Reshaping a nanobody against a MarR family regulator

The target is a MarR family transcriptional regulator from Actinomycetes, possibly just one domain of it, with this sequence: MRIARLVRADSSAEIAPHLYSVLTQLEHQPRTATQLADRDRVSGPAMTRTINALQRLDYVSRSADPDDGRHVIVSLTPEGAKTLRRVKRNRDAWMASRLEKLSDQELTVLAEAARILHKIQEE

The starting nanobody, numbered sequentially along its chain, is: QVQLVESGGGLVQAGGSLRLSCAASGRTSGILQMGWFRQAPGKERDIVAAINWDTGRTYYADSVKGRFTISRDNAKNTVYLQMNSLKPEDTAVYYCNAIVWDEDTGDEYVSWGQGTQVTVSS

Modelled complex:
Amino acid sequence: MRIARLVRADSSAEIAPHLYSVLTQLEHQPRTATQLADRDRVSGPAMTRTINALQRLDYVSRSADPDDGRHVIVSLTPEGAKTLRRVKRNRDAWMASRLEKLSDQELTVLAEAARILHKIQEE
Amino acid sequence: QVQLVESGGGLVQAGGSLRLSCAASGRTSGILQMGWFRQAPGKERDIVAAINWDTGRTYYADSVKGRFTISRDNAKNTVYLQMNSLKPEDTAVYYCNAIVWDEDTGDEYVSWGQGTQVTVSS
């Protein structure tokens, strides 16, 4: 999708999209590695590699799940949470400046597209 | 699977020191992190310290900072907990754990040791 590609290229990234996706999933609650892999539709090994990269950056930590001590749970660190807030803020500011240049008609079309995309995600 | 064996627990007087060891055996190539937890009678099992196996980065609970030191020997797949300036409230069963990646299943899991008793008398 051209719009999605354009947004990714211009919001360029302080952090790779697959790392960012994991951080956003952890914003409000810890999750297991399996839950992260399922939501991102990647294999378990791929998600373990992503979590390892985030841990090396000190953005996430692993611990035993307090409800089932055999399972691993992943959480944001303070540095991960700070970084996520900063990246989101920078992306929102960039988007706001781009949206200022659109006509009222273009904004209406974009708002409808966003509504449809939310409906497809079934959230 | 990874198996963990703790040792070094015992009875010690307040102000004293103990060193706990936890040796990992089995499929140890997947170890990502090891740590120590403790459970006092009637309380939940709480984290004490952890160490990332790759980077050596450590974490400590506030109640033990400055008194306890976690360290590792990667060649022996062993983690240590040096406990100094022990207090009666440090009395607990101490458990070692490991967070392990299982290359056969592609999953991560936690392995726990059997626990070792630490008793700090006044």

Every structure and binding effect we discuss is a computational prediction, not a measurement.

We begin in the binder's CDR3 with Tyr109Pro, which probably binds worse than the starting design, our running best. Tyr109 only grazes the target's Arg70 and Val72, yet with proline the model finds no reliable way to seat the binder. Proline restricts the backbone and lacks an amide hydrogen, so it may disturb the neighboring Val110, which makes a backbone hydrogen bond with the target's Arg70. We keep the tyrosine.

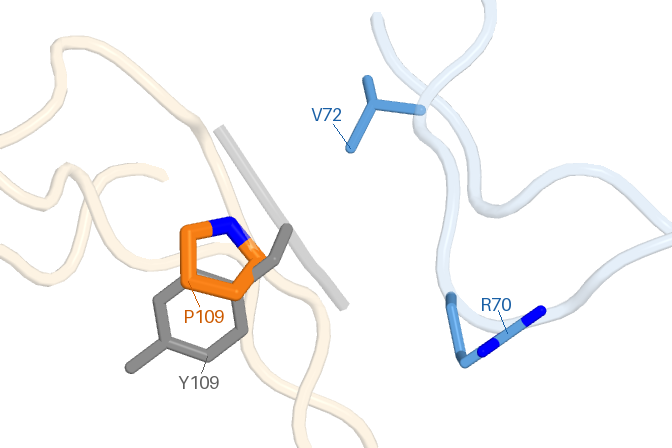
Tyr109Pro beside the target's Arg70 and Val72, with the old side chain gray, the new one orange and target residues blue. Throughout, dashed lines are the polar contacts of just the one model drawn; the text goes by what most predictions agree on, which may be fewer bonds.

The next mutant pairs Asn52Val with Asp54Leu in CDR2, and the modeled complex suggests that it binds far more tightly than the running best. The binder's Asn52 hydrogen-bonds to Gln55 on a target helix, whereas valine rests against that residue. Position 54 only brushes the target's Arg56, before and after. Elsewhere, the binder's Trp112 picks up the target's Ala64, while Glu108 stops packing against the target's Arg62. A snug nonpolar contact may be worth more here than a hydrogen bond that competes with water, though we cannot separate the mutations. This mutant becomes the running best.

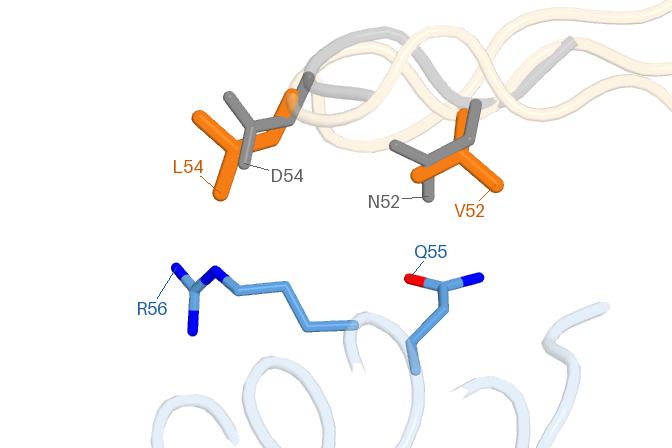
Asn52Val and Asp54Leu with the target's Gln55 and Arg56.

When Val52Tyr and Leu54Trp are applied at those same positions, contact with the target should weaken sharply. Tyrosine still lies against the target's Gln55, and tryptophan now leans on Arg56. But the binder's Arg57 loses its hydrogen bond to the backbone of Gln55, and Trp112 leaves Ala64. A new hydrogen bond from the binder's Asp107 to the target's Thr34 does not appear to compensate. Perhaps the bulky rings shift the binder on the helix. Val52 and Leu54 stay.

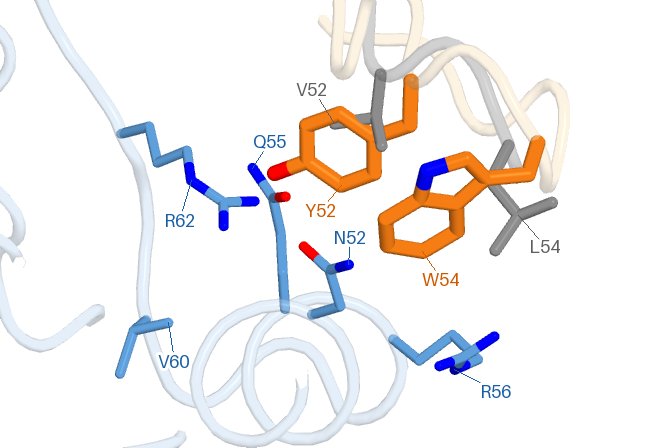
Val52Tyr and Leu54Trp among the target's Asn52, Gln55, Arg56, Val60 and Arg62.

Back in CDR3, we combine Ile99Ser with Gly106Ile. Relative to the running best, this mutant probably binds far worse. Ile99 covers Arg62, Ser63 and Val72 on the target's strands, while Gly106 just skims its Gly44 and Pro45. After the change, no convincing pose emerges. Serine may be too small and polar to cover that patch, and isoleucine may stiffen the loop, so either could be responsible. We take neither forward.

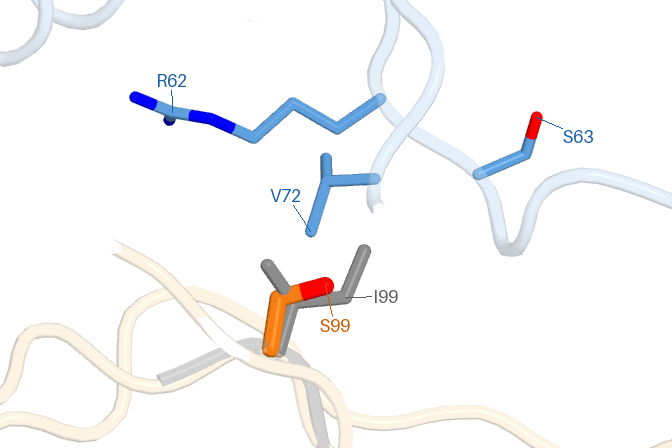
Ile99Ser, laid onto the earlier design's pose, with the target's Arg62, Ser63 and Val72.

Now consider Glu108Leu, also in CDR3. The modeled complex suggests that it greatly loosens binding versus the running best. The glutamate forms a salt bridge with the target's Arg62, hydrogen-bonds to Thr48, and sits against Thr48 and Val72. Leucine could offer packing but neither polar interaction, and the model cannot place the mutant with confidence. The carboxylate seems to matter, and we retain it.

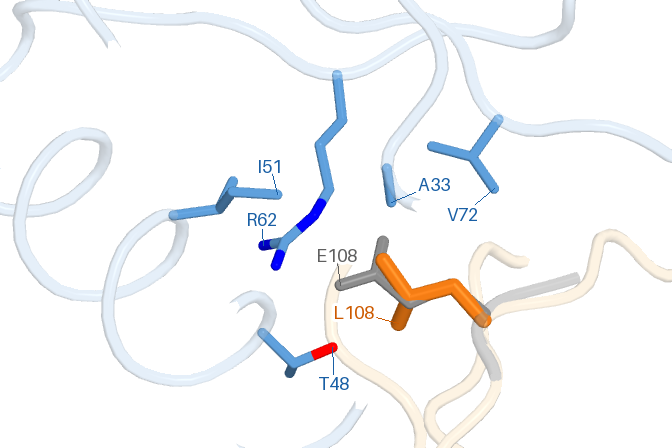
Glu108Leu, laid onto the earlier design's pose, near the target's Ala33, Thr48, Ile51, Arg62 and Val72.

We move to CDR1 for Leu32Phe. With this mutation, the hold on the target should weaken a great deal. Leu32 makes only glancing contact with the target's Asn52 and Arg62, yet phenylalanine leaves us without a dependable pose. Such light contacts explain little. The ring might crowd the binder's adjacent Gln33, which hydrogen-bonds to the target's Gln55 and the backbone of Arg62. Leucine remains.

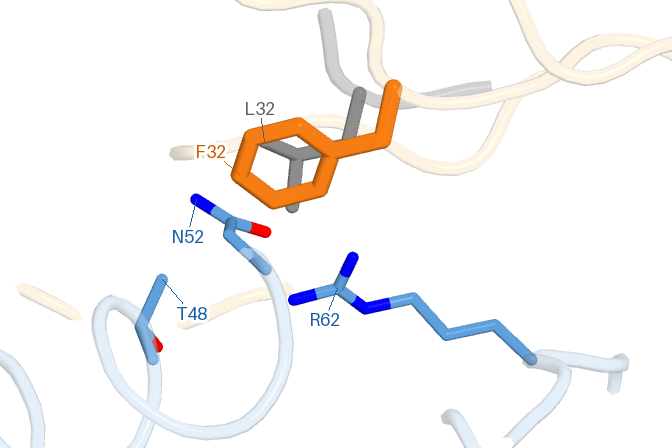
Leu32Phe near the target's Thr48, Asn52 and Arg62.

Returning to CDR3, Tyr109Trp probably binds about the same as the running best. Tryptophan grazes the target's Arg70 and Val72 just as tyrosine does. Nearby, the backbone of the binder's Gly106 gains a hydrogen bond to the target's Thr48, and Glu108 reaches the target's Ala33, with no clear benefit. Recalling the proline, we can infer that this position may care more about backbone shape than ring size. The running best stands.

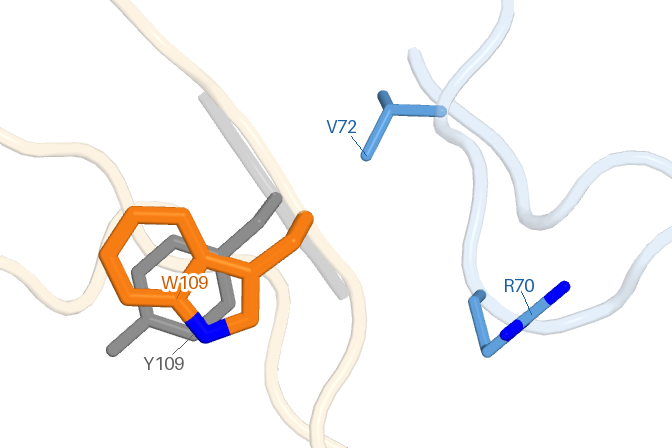
Tyr109Trp beside the target's Arg70 and Val72.

One residue earlier, we try Glu108Phe, and the model suggests much looser binding than the running best. Phenylalanine cannot supply glutamate's salt bridge to the target's Arg62 or its hydrogen bond to Thr48, and again no trustworthy pose appears. Aliphatic and aromatic replacements fare alike, which supports the inference that nonpolar bulk cannot stand in for this charge. Glu108 stays.

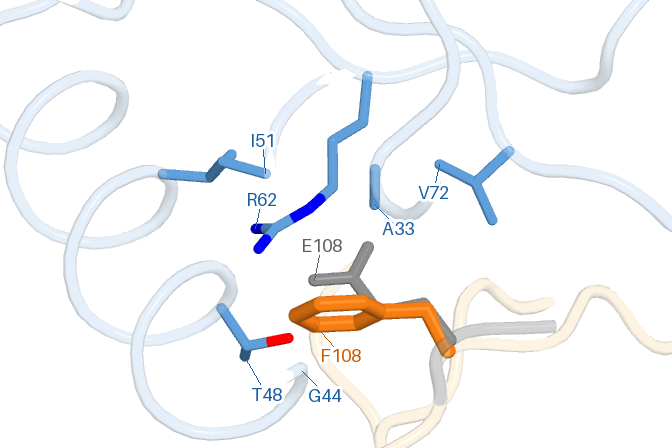
Glu108Phe, laid onto the earlier design's pose, among the target's Ala33, Gly44, Thr48, Ile51, Arg62 and Val72.

When Asp107Glu is applied in the same loop, binding should strengthen. The mutation keeps the negative charge and lengthens the side chain by one methylene group. Neither residue makes a lasting contact with the target, so the contacts do not explain the gain, although an effect on the loop's preferred shape is conceivable. We carry Glu107 into the new running best.

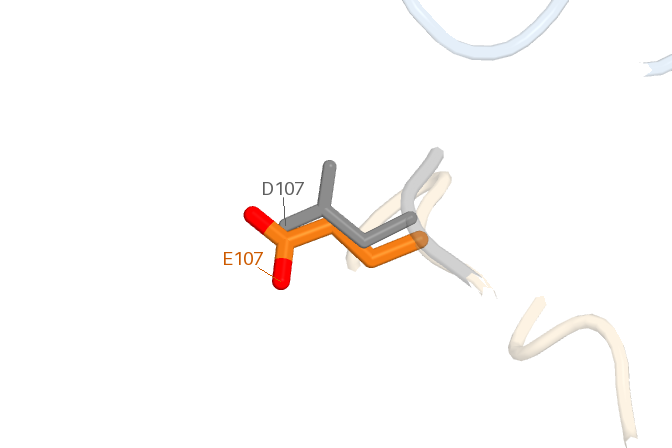
Asp107Glu, with no target residue close enough to be drawn.

Next come Tyr109Met and Val110Phe together. Relative to the running best, they probably make binding far worse. While Tyr109 has only its light touch, Val110 nestles against the target's Ala64, Arg70 and Val72 and hydrogen-bonds to Arg70, backbone to backbone. The mutant has no reliable pose. A phenyl ring could be too large to let those backbones meet, but the methionine may also contribute. Both mutations are dropped.

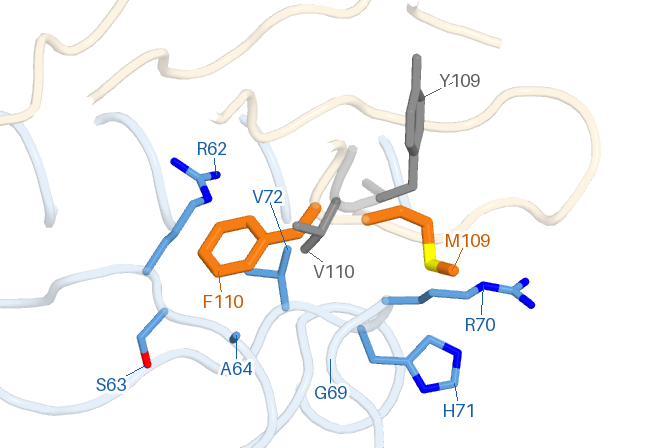
Tyr109Met and Val110Phe with the target's Arg62, Ser63, Ala64 and Gly69 through Val72.

Now we pair Leu32Glu in CDR1 with Val52Asn in CDR2. The modeled complex suggests that this mutant binds far more loosely than the running best. We give up leucine's light contact with the target's Asn52 and Arg62 and valine's packing on Gln55, and the model settles on no clear pose. You might expect glutamate to suit a nearby arginine, but proximity does not guarantee a salt bridge. Since the original asparagine returns at the same time, we cannot apportion the loss. Neither mutation is kept.

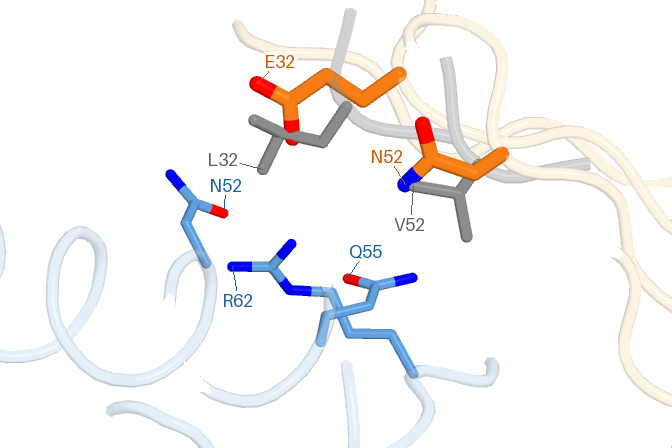
Leu32Glu and Val52Asn near the target's Asn52, Gln55 and Arg62.

With Leu32Gln in CDR1 and Gly106Gln in CDR3, contact with the target should weaken. Gln32 brushes the target's Thr48 as well as Asn52 and Arg62, and Gln106 packs against the target's Pro45, which glycine only skims. Meanwhile, the binder's Glu108 regains its packing on Arg62 but loses its hydrogen bond to Thr48. That rearrangement, or the added polarity at position 32, might be the cost. The running best is unchanged.

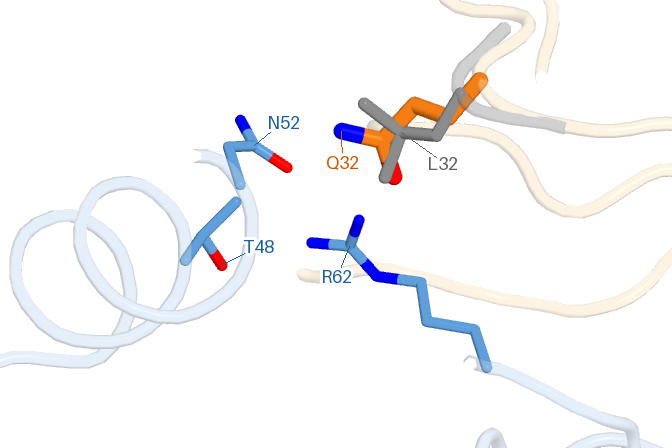
Leu32Gln near the target's Thr48, Asn52 and Arg62.

Gly106Arg, on its own, probably binds about the same as the running best. The arginine reaches the target's Pro45 and lies against it, so this position has room for a long side chain but seems to gain nothing from it. That tolerance hints that Gln32 is the larger problem in the previous mutant, although arginine is not an exact test of glutamine. We keep Gly106.

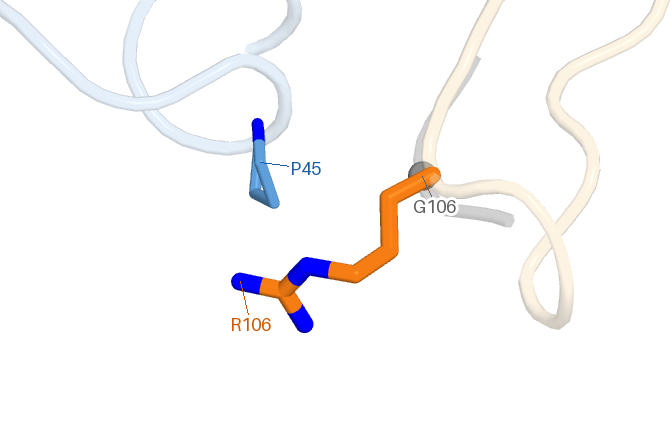
Gly106Arg with the target's Pro45.

Further along CDR3 is Val110Ile, which the model suggests loosens binding markedly versus the running best. Isoleucine keeps valine's contacts with the target's Ala64, Arg70 and Val72, preserves the backbone hydrogen bond, and even adds His71. The binder's Ile99, however, loses touch with the target's Ser63. The extra carbon may subtly change the fit, but these contacts hardly account for so large a drop. Valine stays.

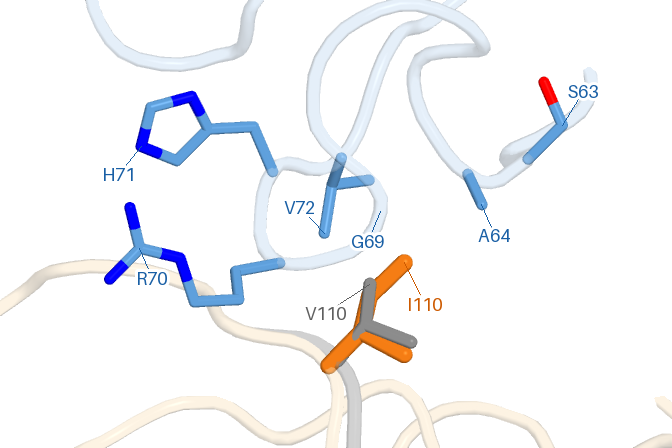
Val110Ile among the target's Ser63, Ala64 and Gly69 through Val72.

When Leu54Asp and Thr55Val in CDR2 are applied along with Trp101Val in CDR3, binding should strengthen. The restored Asp54 now forms a salt bridge with the target's Arg56, which leucine only brushes, and Val55 rests on that arginine as threonine does. Val101 gives up tryptophan's packing on the target's Pro45 and Thr48, merely grazing the latter.

The rest of the interface adjusts too. The binder's Leu32 and Glu108 pack against the target's Arg62, and Val110 trades Val72 for Gly69, while Glu108 loses its hydrogen bond to Thr48 and Trp112 leaves Ala64. A charge partner and a nonpolar neighbor plausibly suit Arg56, with its charged tip and hydrocarbon stem, but no single mutation can take the credit. All three enter the new running best.

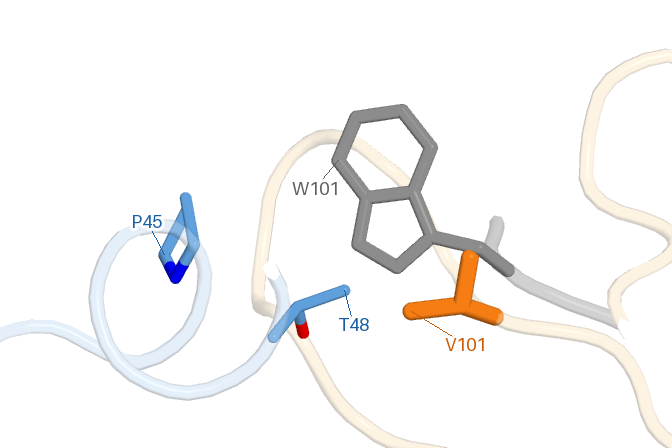
Trp101Val with the target's Pro45 and Thr48.

On this background, we combine Tyr109Trp with Val110Leu, and the mutant probably binds about the same as the running best. Trp109 again only grazes the target's Arg70 and Val72. Leu110 keeps Ala64 and the backbone hydrogen bond to Arg70, but packs on Val72 instead of Gly69 and Arg70. The binder's Ile99 loses Ser63 here too, so that loss alone is unlikely to explain the isoleucine result. Side-chain shape may matter, though the surrounding sequence also differs. We adopt neither mutation.

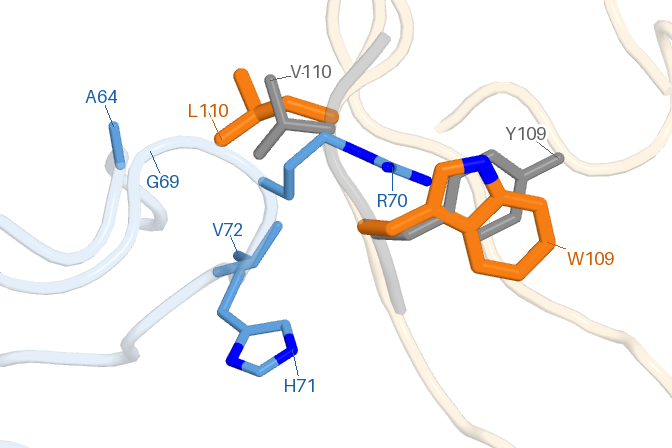
Tyr109Trp and Val110Leu near the target's Ala64 and Gly69 through Val72.

The best design overall therefore carries Asn52Val, Thr55Val, Trp101Val and Asp107Glu, with position 54 back at its original aspartate. It has a confidently modeled interface and is predicted to bind far better than the start. Its sequence is: QVQLVESGGGLVQAGGSLRLSCAASGRTSGILQMGWFRQAPGKERDIVAAIVWDVGRTYYADSVKGRFTISRDNAKNTVYLQMNSLKPEDTAVYYCNAIVVDEDTGEEYVSWGQGTQVTVSS

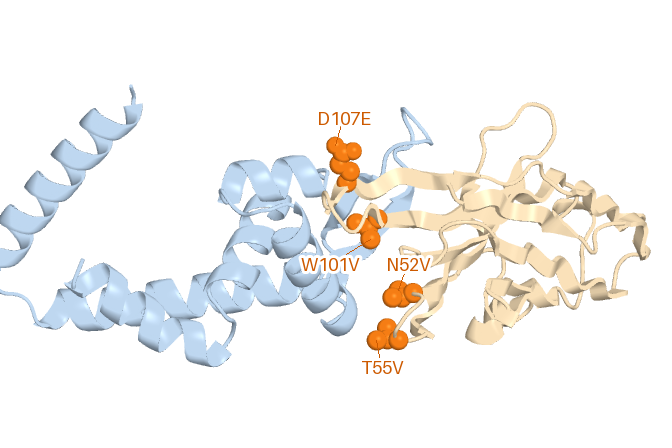
The whole final complex, with the target pale blue, the binder pale orange and the side chains that differ from the start as orange spheres.

So what does this target want from a binder? At its helical Gln55 and Arg56, the predictions favor compact valines at binder positions 52 and 55 and an aspartate at 54, each tested only in combination. The binder's Gln33 and Arg57 supply hydrogen bonds there, though we never vary them. Around the target's Arg62, the predictions favor glutamate at 108 for the salt bridge, with Leu32 and Ile99 providing nonpolar cover. At the target's Ala64, Gly69 and Arg70, they favor valine at 110, or possibly leucine, with its backbone hydrogen bond intact and the framework's Trp112 bonding to the backbone of Gly69.

On the binder's side, the predictions also favor glutamate at 107, for reasons the contacts leave open, and show no need for a large residue at 101 or 106. They argue against nonpolar replacements at 108, proline at 109, isoleucine at 110 and phenylalanine at 32. Less certainly, because these come with other mutations, they discourage polar residues at 32 and 99 and large rings at 52, 54 and 110.